Target, a periplasmic or secreted lipoprotein (possibly one domain of it): MTKVPTLPYTKIVRALQRDGWTIVRQTGSHIRLQKHIGTEVLKLIVPAHRPVKRSTLAHILEQARLSPDRFLELL

Starting nanobody (VHH), numbered sequentially along the chain: QVQLVESGGGVVQAGGSLRLSCAASGSFVRLEEMAWYRQAPGNVRRLVAAIDVGSGSTNYEDSVRGRFTISRDNAENTVSLQMNSLKPEDTAIYYCNVLFQDLRTGGYDESWGQGTQVTVSS

This is the structural model for those sequences.
Amino acid sequence: MTKVPTLPYTKIVRALQRDGWTIVRQTGSHIRLQKHIGTEVLKLIVPAHRPVKRSTLAHILEQARLSPDRFLELL
Amino acid sequence: QVQLVESGGGVVQAGGSLRLSCAASGSFVRLEEMAWYRQAPGNVRRLVAAIDVGSGSTNYEDSVRGRFTISRDNAENTVSLQMNSLKPEDTAIYYCNVLFQDLRTGGYDESWGQGTQVTVSS
Repeated sequence: MTKVPTLPYTKIVRALQRDGWTIVRQTGSHIRLQKHIGTEVLKLIVPAHRPVKRSTLAHILEQARLSPDRFLELL
Repeated sequence: QVQLVESGGGVVQAGGSLRLSCAASGSFVRLEEMAWYRQAPGNVRRLVAAIDVGSGSTNYEDSVRGRFTISRDNAENTVSLQMNSLKPEDTAIYYCNVLFQDLRTGGYDESWGQGTQVTVSS
């Protein structure tokens, strides 16, 4: 099972943008993103400070419907 | 799920003060950020102030810096916005926003209050 690393938020956001996510706003210490899939709008929130813990990144990837292996390819 | 109860809005003369309050309750692993937004007629909802629950770091829109103070009551999951030196341009519906880690999924989500009207008369 591929483990996700601890990463700075900027790399996580960049990988998500390569997967079709767009930043819709940043408020305080968090970045809000959206992705349109047909008529569905997916929403996601990424912490915008300090390295993002592996457990937090795992939850982000689940919400993004993005496998760890695919995410690592987008880095 | 997180429910938000807002209070403190109203009508005040220019130069006056108001204090908004918002209490968060419900099911969550933890609160991550509490914030106030505002929406004037015909405009988009915009950030006014935010506070990081863990660090206590604050962020303010430039137009309110020095006049508004966001603060959090550690014991009650309550965020307040002290608004001093109010101007007619501050007239808007003010919305409480909470970012939290969802207990069921472990992921992040947010909740919004219903909004409270602040009207600043000249």

All structures and binding effects below are model predictions, and experiments might show otherwise.

## Mutant 1: E33T, Y108Q

The first mutant combines E33T in the binder's CDR1 with Y108Q in CDR3. The starting design, which serves as the baseline, has no reliable pose, so neither original residue has assignable contacts. The pair is predicted to impair binding and is dropped. The mutant cannot be placed reliably either, leaving no contacts to explain the result.

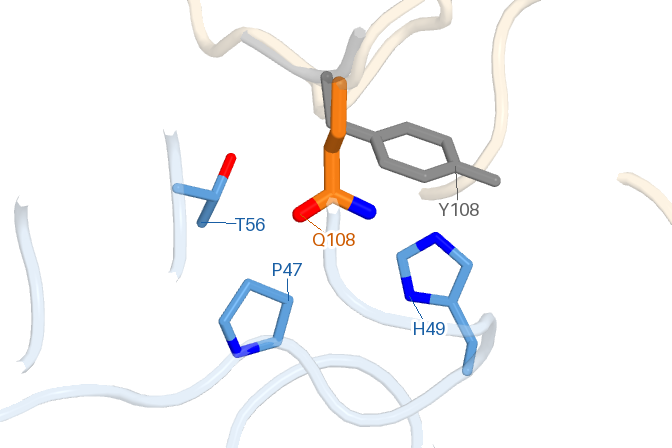
Y108Q near target P47, H49 and T56, with the old binder laid onto the new pose; in close-ups the old side chain is gray, the new one orange and target residues blue. Here and below, any dashes link polar atoms that lie close in one sampled model; only those that persist from model to model count as bonds in the text.

## Mutant 2: E32S

E32S replaces a CDR1 glutamate, whose partners are likewise unknown, with a small, neutral serine. The swap is predicted to be harmless but no help, and the baseline stands. The binding pose remains unresolved.

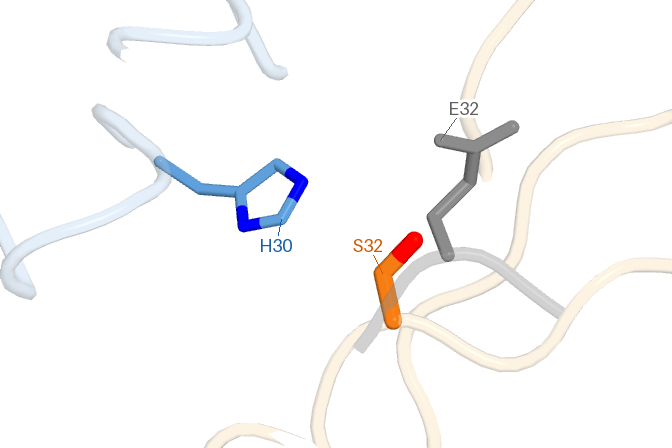
E32S beside target H30.

## Mutant 3: T105S

In CDR3, T105S removes a methyl group from a threonine with no established contacts. Predicted binding is essentially unchanged, so T105 stays. The backbone of S105 hydrogen-bonds to target H59, but this brings no evident advantage.

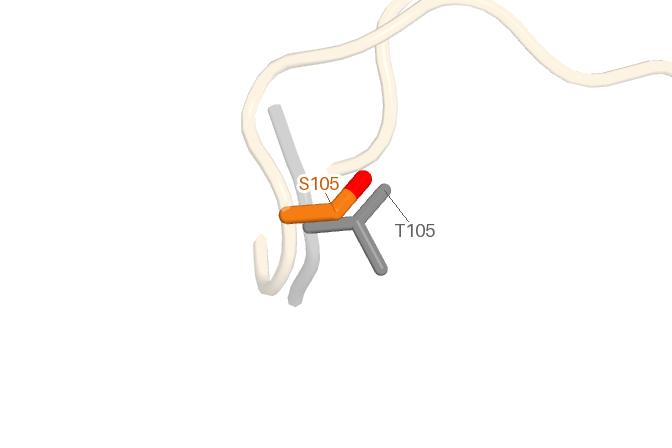
T105S, with no target residue close enough to be drawn.

## Mutant 4: L99V

L99V shortens a hydrophobic CDR3 side chain that has no defined partner in the baseline. It is predicted to improve binding and is carried forward. The nanobody now adopts a credible pose, with V99 resting against H30 and I45 on the target's strands. The compact, β-branched valine may fit this surface better than the longer leucine.

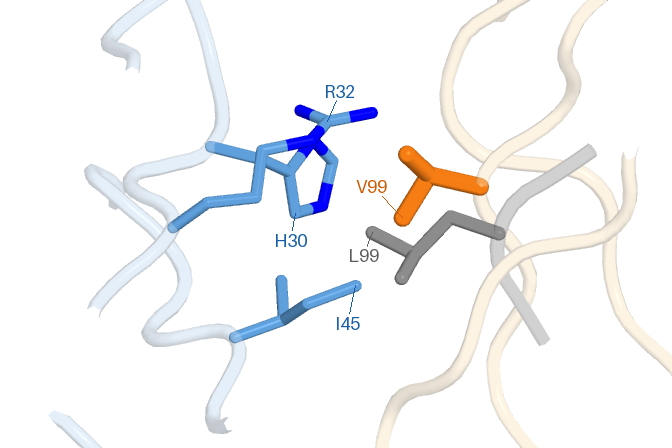
L99V with target H30, R32 and I45.

## Mutant 5: Q101E

Binder Q101, in CDR3, makes no consistent contact with the target, and Q101E gives it a negative charge with little change in shape. This swap is predicted to be helpful and joins the baseline.

E101 forms a salt bridge with K53 in a target loop, the likely source of the gain. Elsewhere, binder E33 gains a hydrogen bond to target H30, and the backbone of binder G106 gains one to target T56. Binder R30 also comes close to K53, a pairing of like charges that the new glutamate may soften.

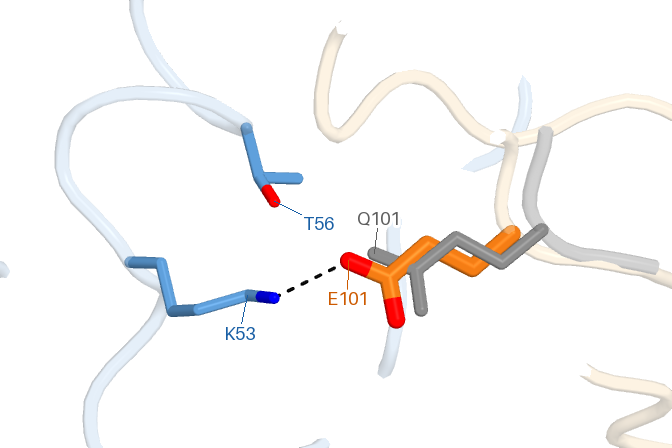
Q101E with target K53 and T56.

## Mutant 6: G106N

G106N adds an amide side chain to the CDR3 glycine whose backbone hydrogen-bonds to target T56. The prediction is that it impairs binding, and the baseline keeps its glycine.

N106 retains the backbone bond and both touches and hydrogen-bonds to target S55, while binder T105 settles against target H59. However, binder E33 trades its hydrogen bonds to target T27 and H30 for a salt bridge with target R25 and simple packing against H30. Framework Y37 also stops leaning on R25. These shifts may cost more than the local gain is worth.

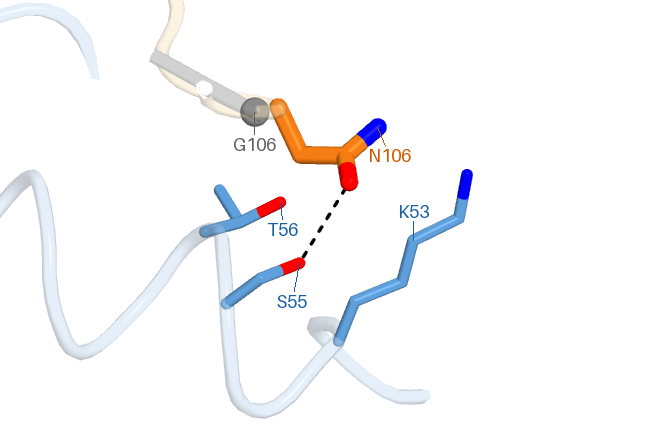
G106N with target K53, S55 and T56.

## Mutant 7: D52E, N97D, Y108I

D52E lengthens a CDR2 aspartate that hydrogen-bonds to target S29, and N97D charges a CDR3 asparagine that hydrogen-bonds to target R32. Y108I replaces a tyrosine lying against target H30, I45, P47 and T56. Together they are predicted to be very harmful, and none is retained.

No dependable pose survives. Isoleucine probably cannot cover the surface spanned by the aromatic ring, although the other swaps may share the blame.

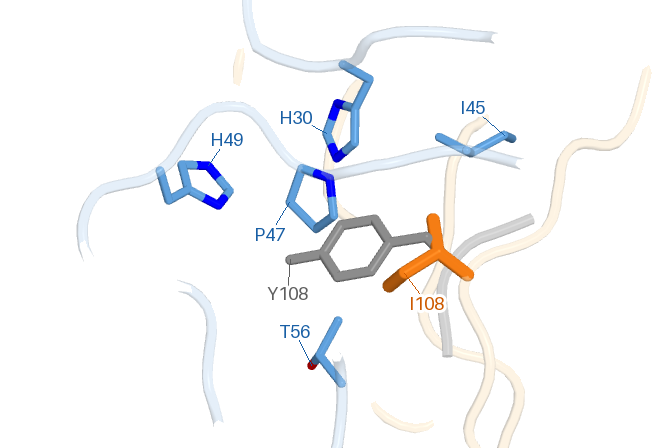
Y108I with target H30, I45, P47, H49 and T56.

## Mutant 8: R30E, G107N, Y108K

R30E reverses the CDR1 charge near target K53, and G107N enlarges a CDR3 glycine that only grazes target H59. Y108K puts lysine in place of the ring that contacts target H30, I45, P47 and T56. The combination is predicted to impair binding severely and is discarded.

The binder can no longer be placed with confidence. A flexible, charged lysine seems ill suited to the partly hydrophobic patch under Y108, and its cost could mask any benefit from removing the repulsion with K53.

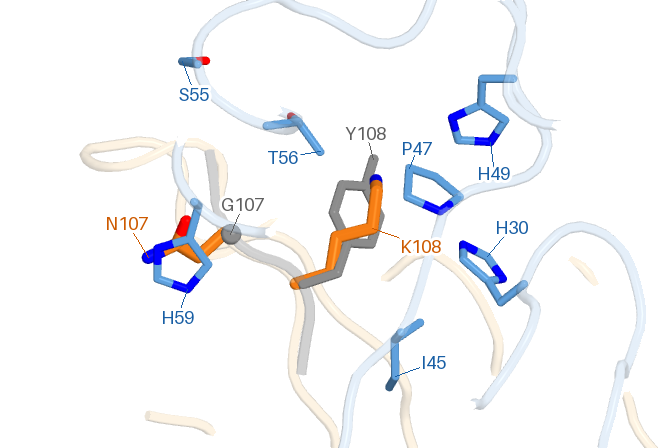
Y108K and G107N, laid onto the earlier design's pose, with target H30, I45, P47, H49, S55, T56 and H59.

## Mutant 9: F28G, G106N

F28G removes a CDR1 phenylalanine that has no lasting target contact. It is paired with G106N, at the glycine whose backbone bonds to target T56. The pair is predicted to improve binding, and both swaps enter the baseline.

N106 keeps the backbone bond, hydrogen-bonds to S55 and nestles against both S55 and T56 on the target helix. Since G106N alone is unfavorable in the same baseline, F28G makes the difference here. G28 has no steady partner either, so contacts do not explain its effect. Glycine may let CDR1 adjust, as binder E33 now keeps its hydrogen bonds.

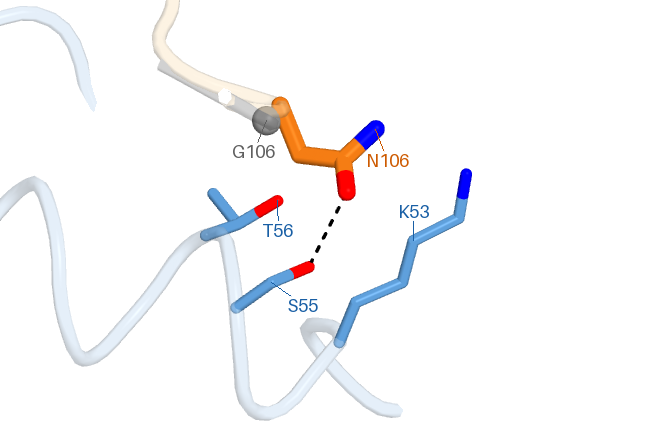
G106N with target K53, S55 and T56.

## Mutant 10: F100Y, N106K

Both swaps lie in CDR3. F100Y adds a hydroxyl to a ring with no regular target contact, while N106K replaces the asparagine that packs and hydrogen-bonds with target S55 and T56. This mutant is predicted to be strongly harmful and is set aside.

Y100 finds no partner. K106 still touches S55 but loses the hydrogen bonds and brings a positive charge close to target K53. The salt bridge from binder E101 to K53 disappears, as does the bond from binder E33 to target H30. Repulsion is a plausible cause, though F100Y is not tested separately.

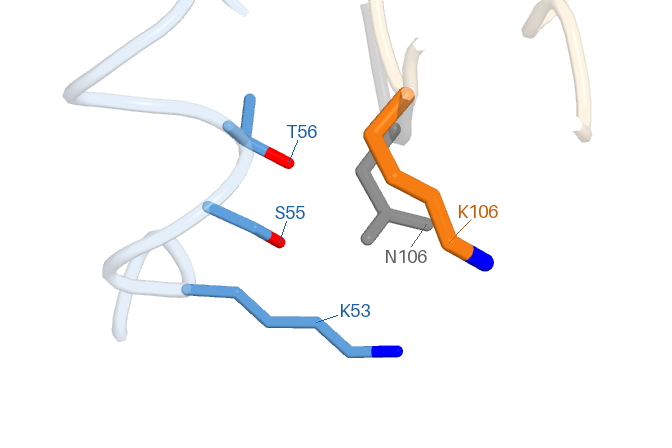
N106K with target K53, S55 and T56.

## Mutant 11: R30K, E33L, Y108N

R30K preserves the binder's positive charge near target K53. E33L replaces the glutamate that lies against target T27 and hydrogen-bonds to T27 and H30, and Y108N shrinks the tyrosine covering target H30, I45, P47 and T56. The set is predicted to impair binding greatly, so the baseline is unchanged.

The pose becomes uncertain. Leucine has no polar group for the glutamate's hydrogen bonds, and asparagine offers little packing surface, so either loss could be responsible.

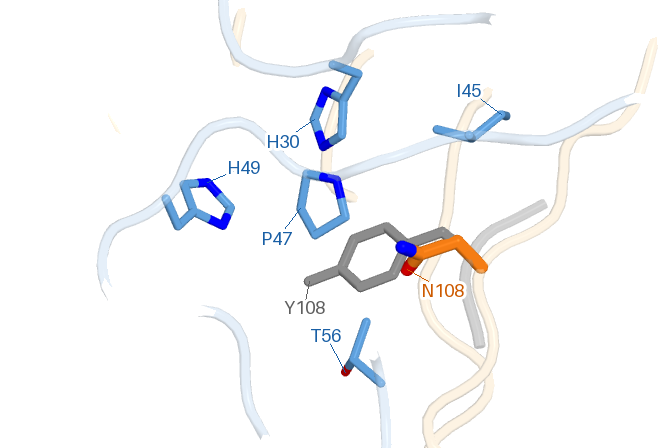
Y108N, laid onto the earlier design's pose, with target H30, I45, P47, H49 and T56.

## Mutant 12: E110F

Binder E110, in CDR3, forms a salt bridge with target R32 and rests against target I45. On its own, the swap E110F is predicted to be very harmful, and it is not kept. No convincing pose remains. Although phenylalanine might seem a match for I45, it is bulkier and cannot neutralize R32, which suggests that this site needs the negative charge.

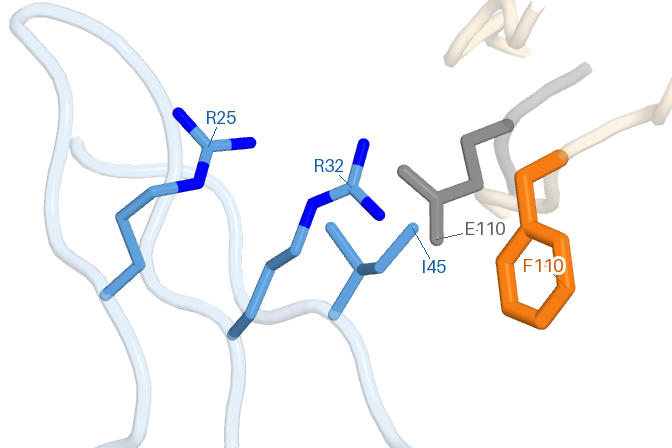
E110F with target R25, R32 and I45.

## Mutant 13: E32Q, E33Y

These swaps neutralize adjacent CDR1 glutamates. Binder E32 lies against target H30, and binder E33 contacts target T27 and hydrogen-bonds to T27 and H30. Together, E32Q and E33Y are predicted to impair binding sharply, and both are dropped.

The mutant has no well-defined pose. Tyrosine may be too large to reproduce the hydrogen bonds of E33, and losing negative charge may weaken attraction to this basic face of the target. The two effects cannot be separated.

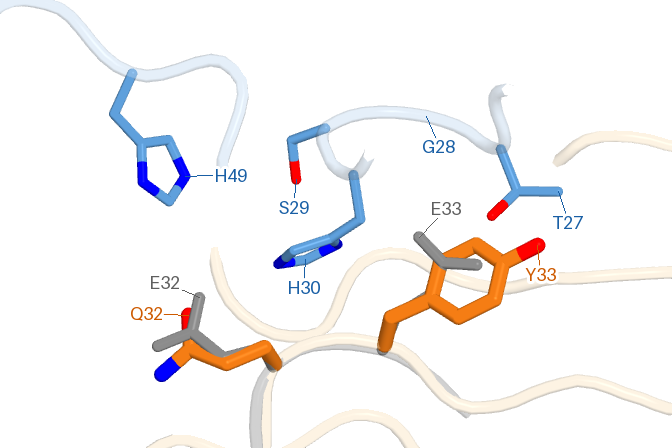
E33Y and E32Q, laid onto the earlier design's pose, with target T27, G28, S29, H30 and H49.

## Mutant 14: N97D, T105I

In CDR3, N97D alters the asparagine bonded to target R32, and T105I makes a hydrophobic residue of a threonine that brushes target S55 and H59. The pair is predicted to be highly harmful and is not adopted.

Locally both swaps look favorable: D97 forms a salt bridge with R32, and I105 lies against H59. Binder E33 loses its hydrogen bond to target H30, but the contacts hardly account for so large a drop. One possibility is that D97 crowds negative charge around an arginine already paired with binder E110.

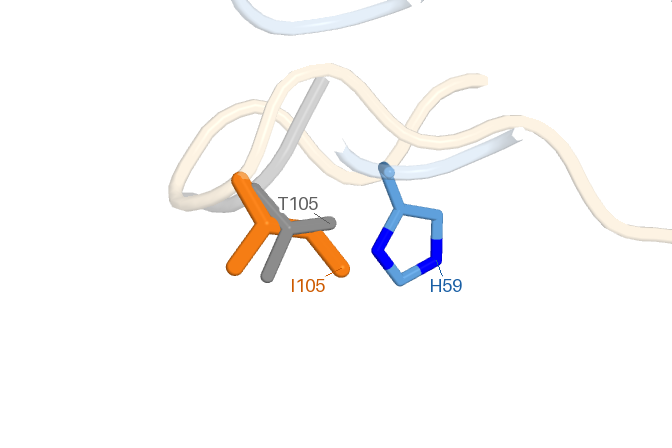
T105I beside target H59.

## Mutant 15: E32S, D52E, D109Q

E32S shortens the CDR1 residue resting on target H30, and D52E extends the CDR2 residue bonded to target S29. D109Q neutralizes a CDR3 aspartate at the edge of target I45. The combination is predicted to be helpful and becomes the baseline.

S32 now hydrogen-bonds to H30, and E52 reaches the backbone of S29, while Q109 only skims target I45 and H59. A better polar fit around S29 and H30 is a reasonable explanation. No swap can take sole credit, and E32S alone makes no difference in the starting design.

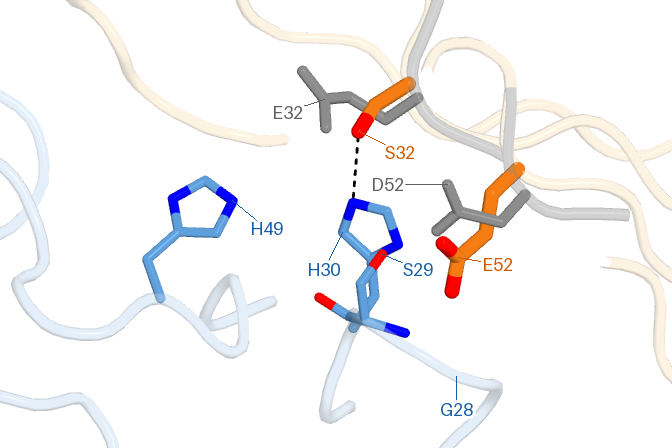
D52E and E32S with target G28, S29, H30 and H49.

## Mutant 16: Y108V

Y108V changes only the CDR3 tyrosine that spans target H30, I45, P47 and T56. It is predicted to impair binding severely, and the tyrosine stays.

V108 still meets I45 and P47 but no longer reaches H30 or T56. Binder T105 loses contact with target H59, and binder E110 loses a salt bridge it has in the baseline with target R25. New packing of binder L47 against R25 and binder E52 against target G28 does not compensate. The ring probably anchors CDR3 across the target's strands and helix, a reach that valine lacks.

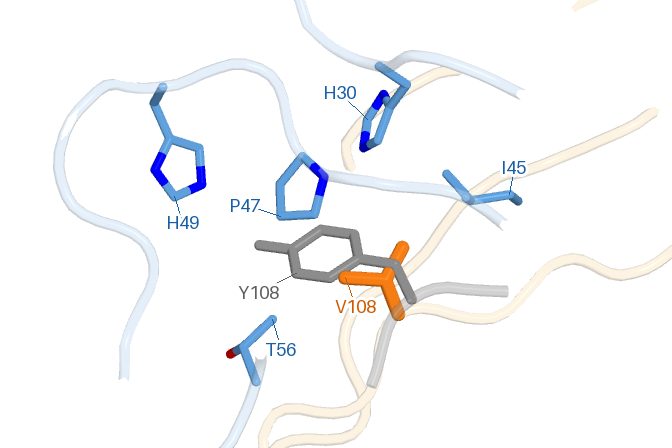
Y108V with target H30, I45, P47, H49 and T56.

## Final design

The best design is mutant 15, which carries F28G, E32S, D52E, L99V, Q101E, G106N and D109Q. It is predicted to bind far better than the start, with moderate confidence in the modelled interface.

Final sequence: QVQLVESGGGVVQAGGSLRLSCAASGSGVRLSEMAWYRQAPGNVRRLVAAIEVGSGSTNYEDSVRGRFTISRDNAENTVSLQMNSLKPEDTAIYYCNVVFEDLRTNGYQESWGQGTQVTVSS

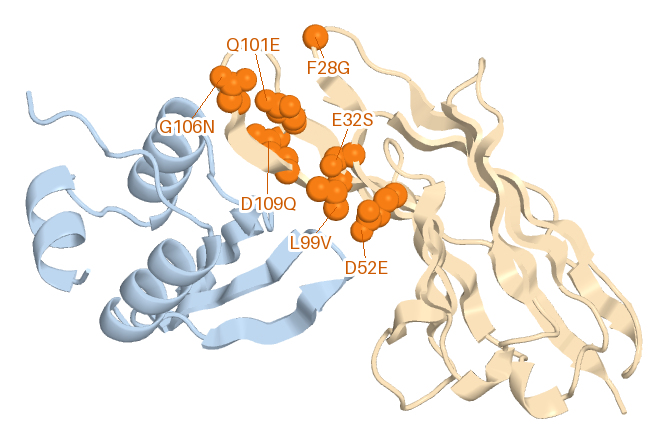
The whole final complex, with the target in pale blue, the binder in pale orange and side chains that differ from the start as orange spheres.

The predictions favor a binder that covers target H30, I45, P47 and T56 with a broad aromatic side chain, Y108, supported by a compact valine at 99. Around this core they favor acidic residues facing the target's basic ones: binder E101 with K53, binder E110 with R25 and R32, and binder E33 with R32. Polar side chains complete the interface. Binder E33 bonds to target T27 and H30, S32 to target H30, E52 to the backbone of target S29, Y37 to target R25 and N97 to target R32. Binder N106 suits target S55 and T56, but is favored only alongside F28G.

The clearest things to avoid are shrinking binder Y108 and replacing binder E110 with a hydrophobic ring. Mutants that replace binder E33, add lysine at 106 near target K53 or introduce aspartate at 97 are also predicted to bind worse, although each carries other swaps. An added contact is not enough in itself, and the predictions favor those that leave the existing hydrogen bonds and salt bridges intact.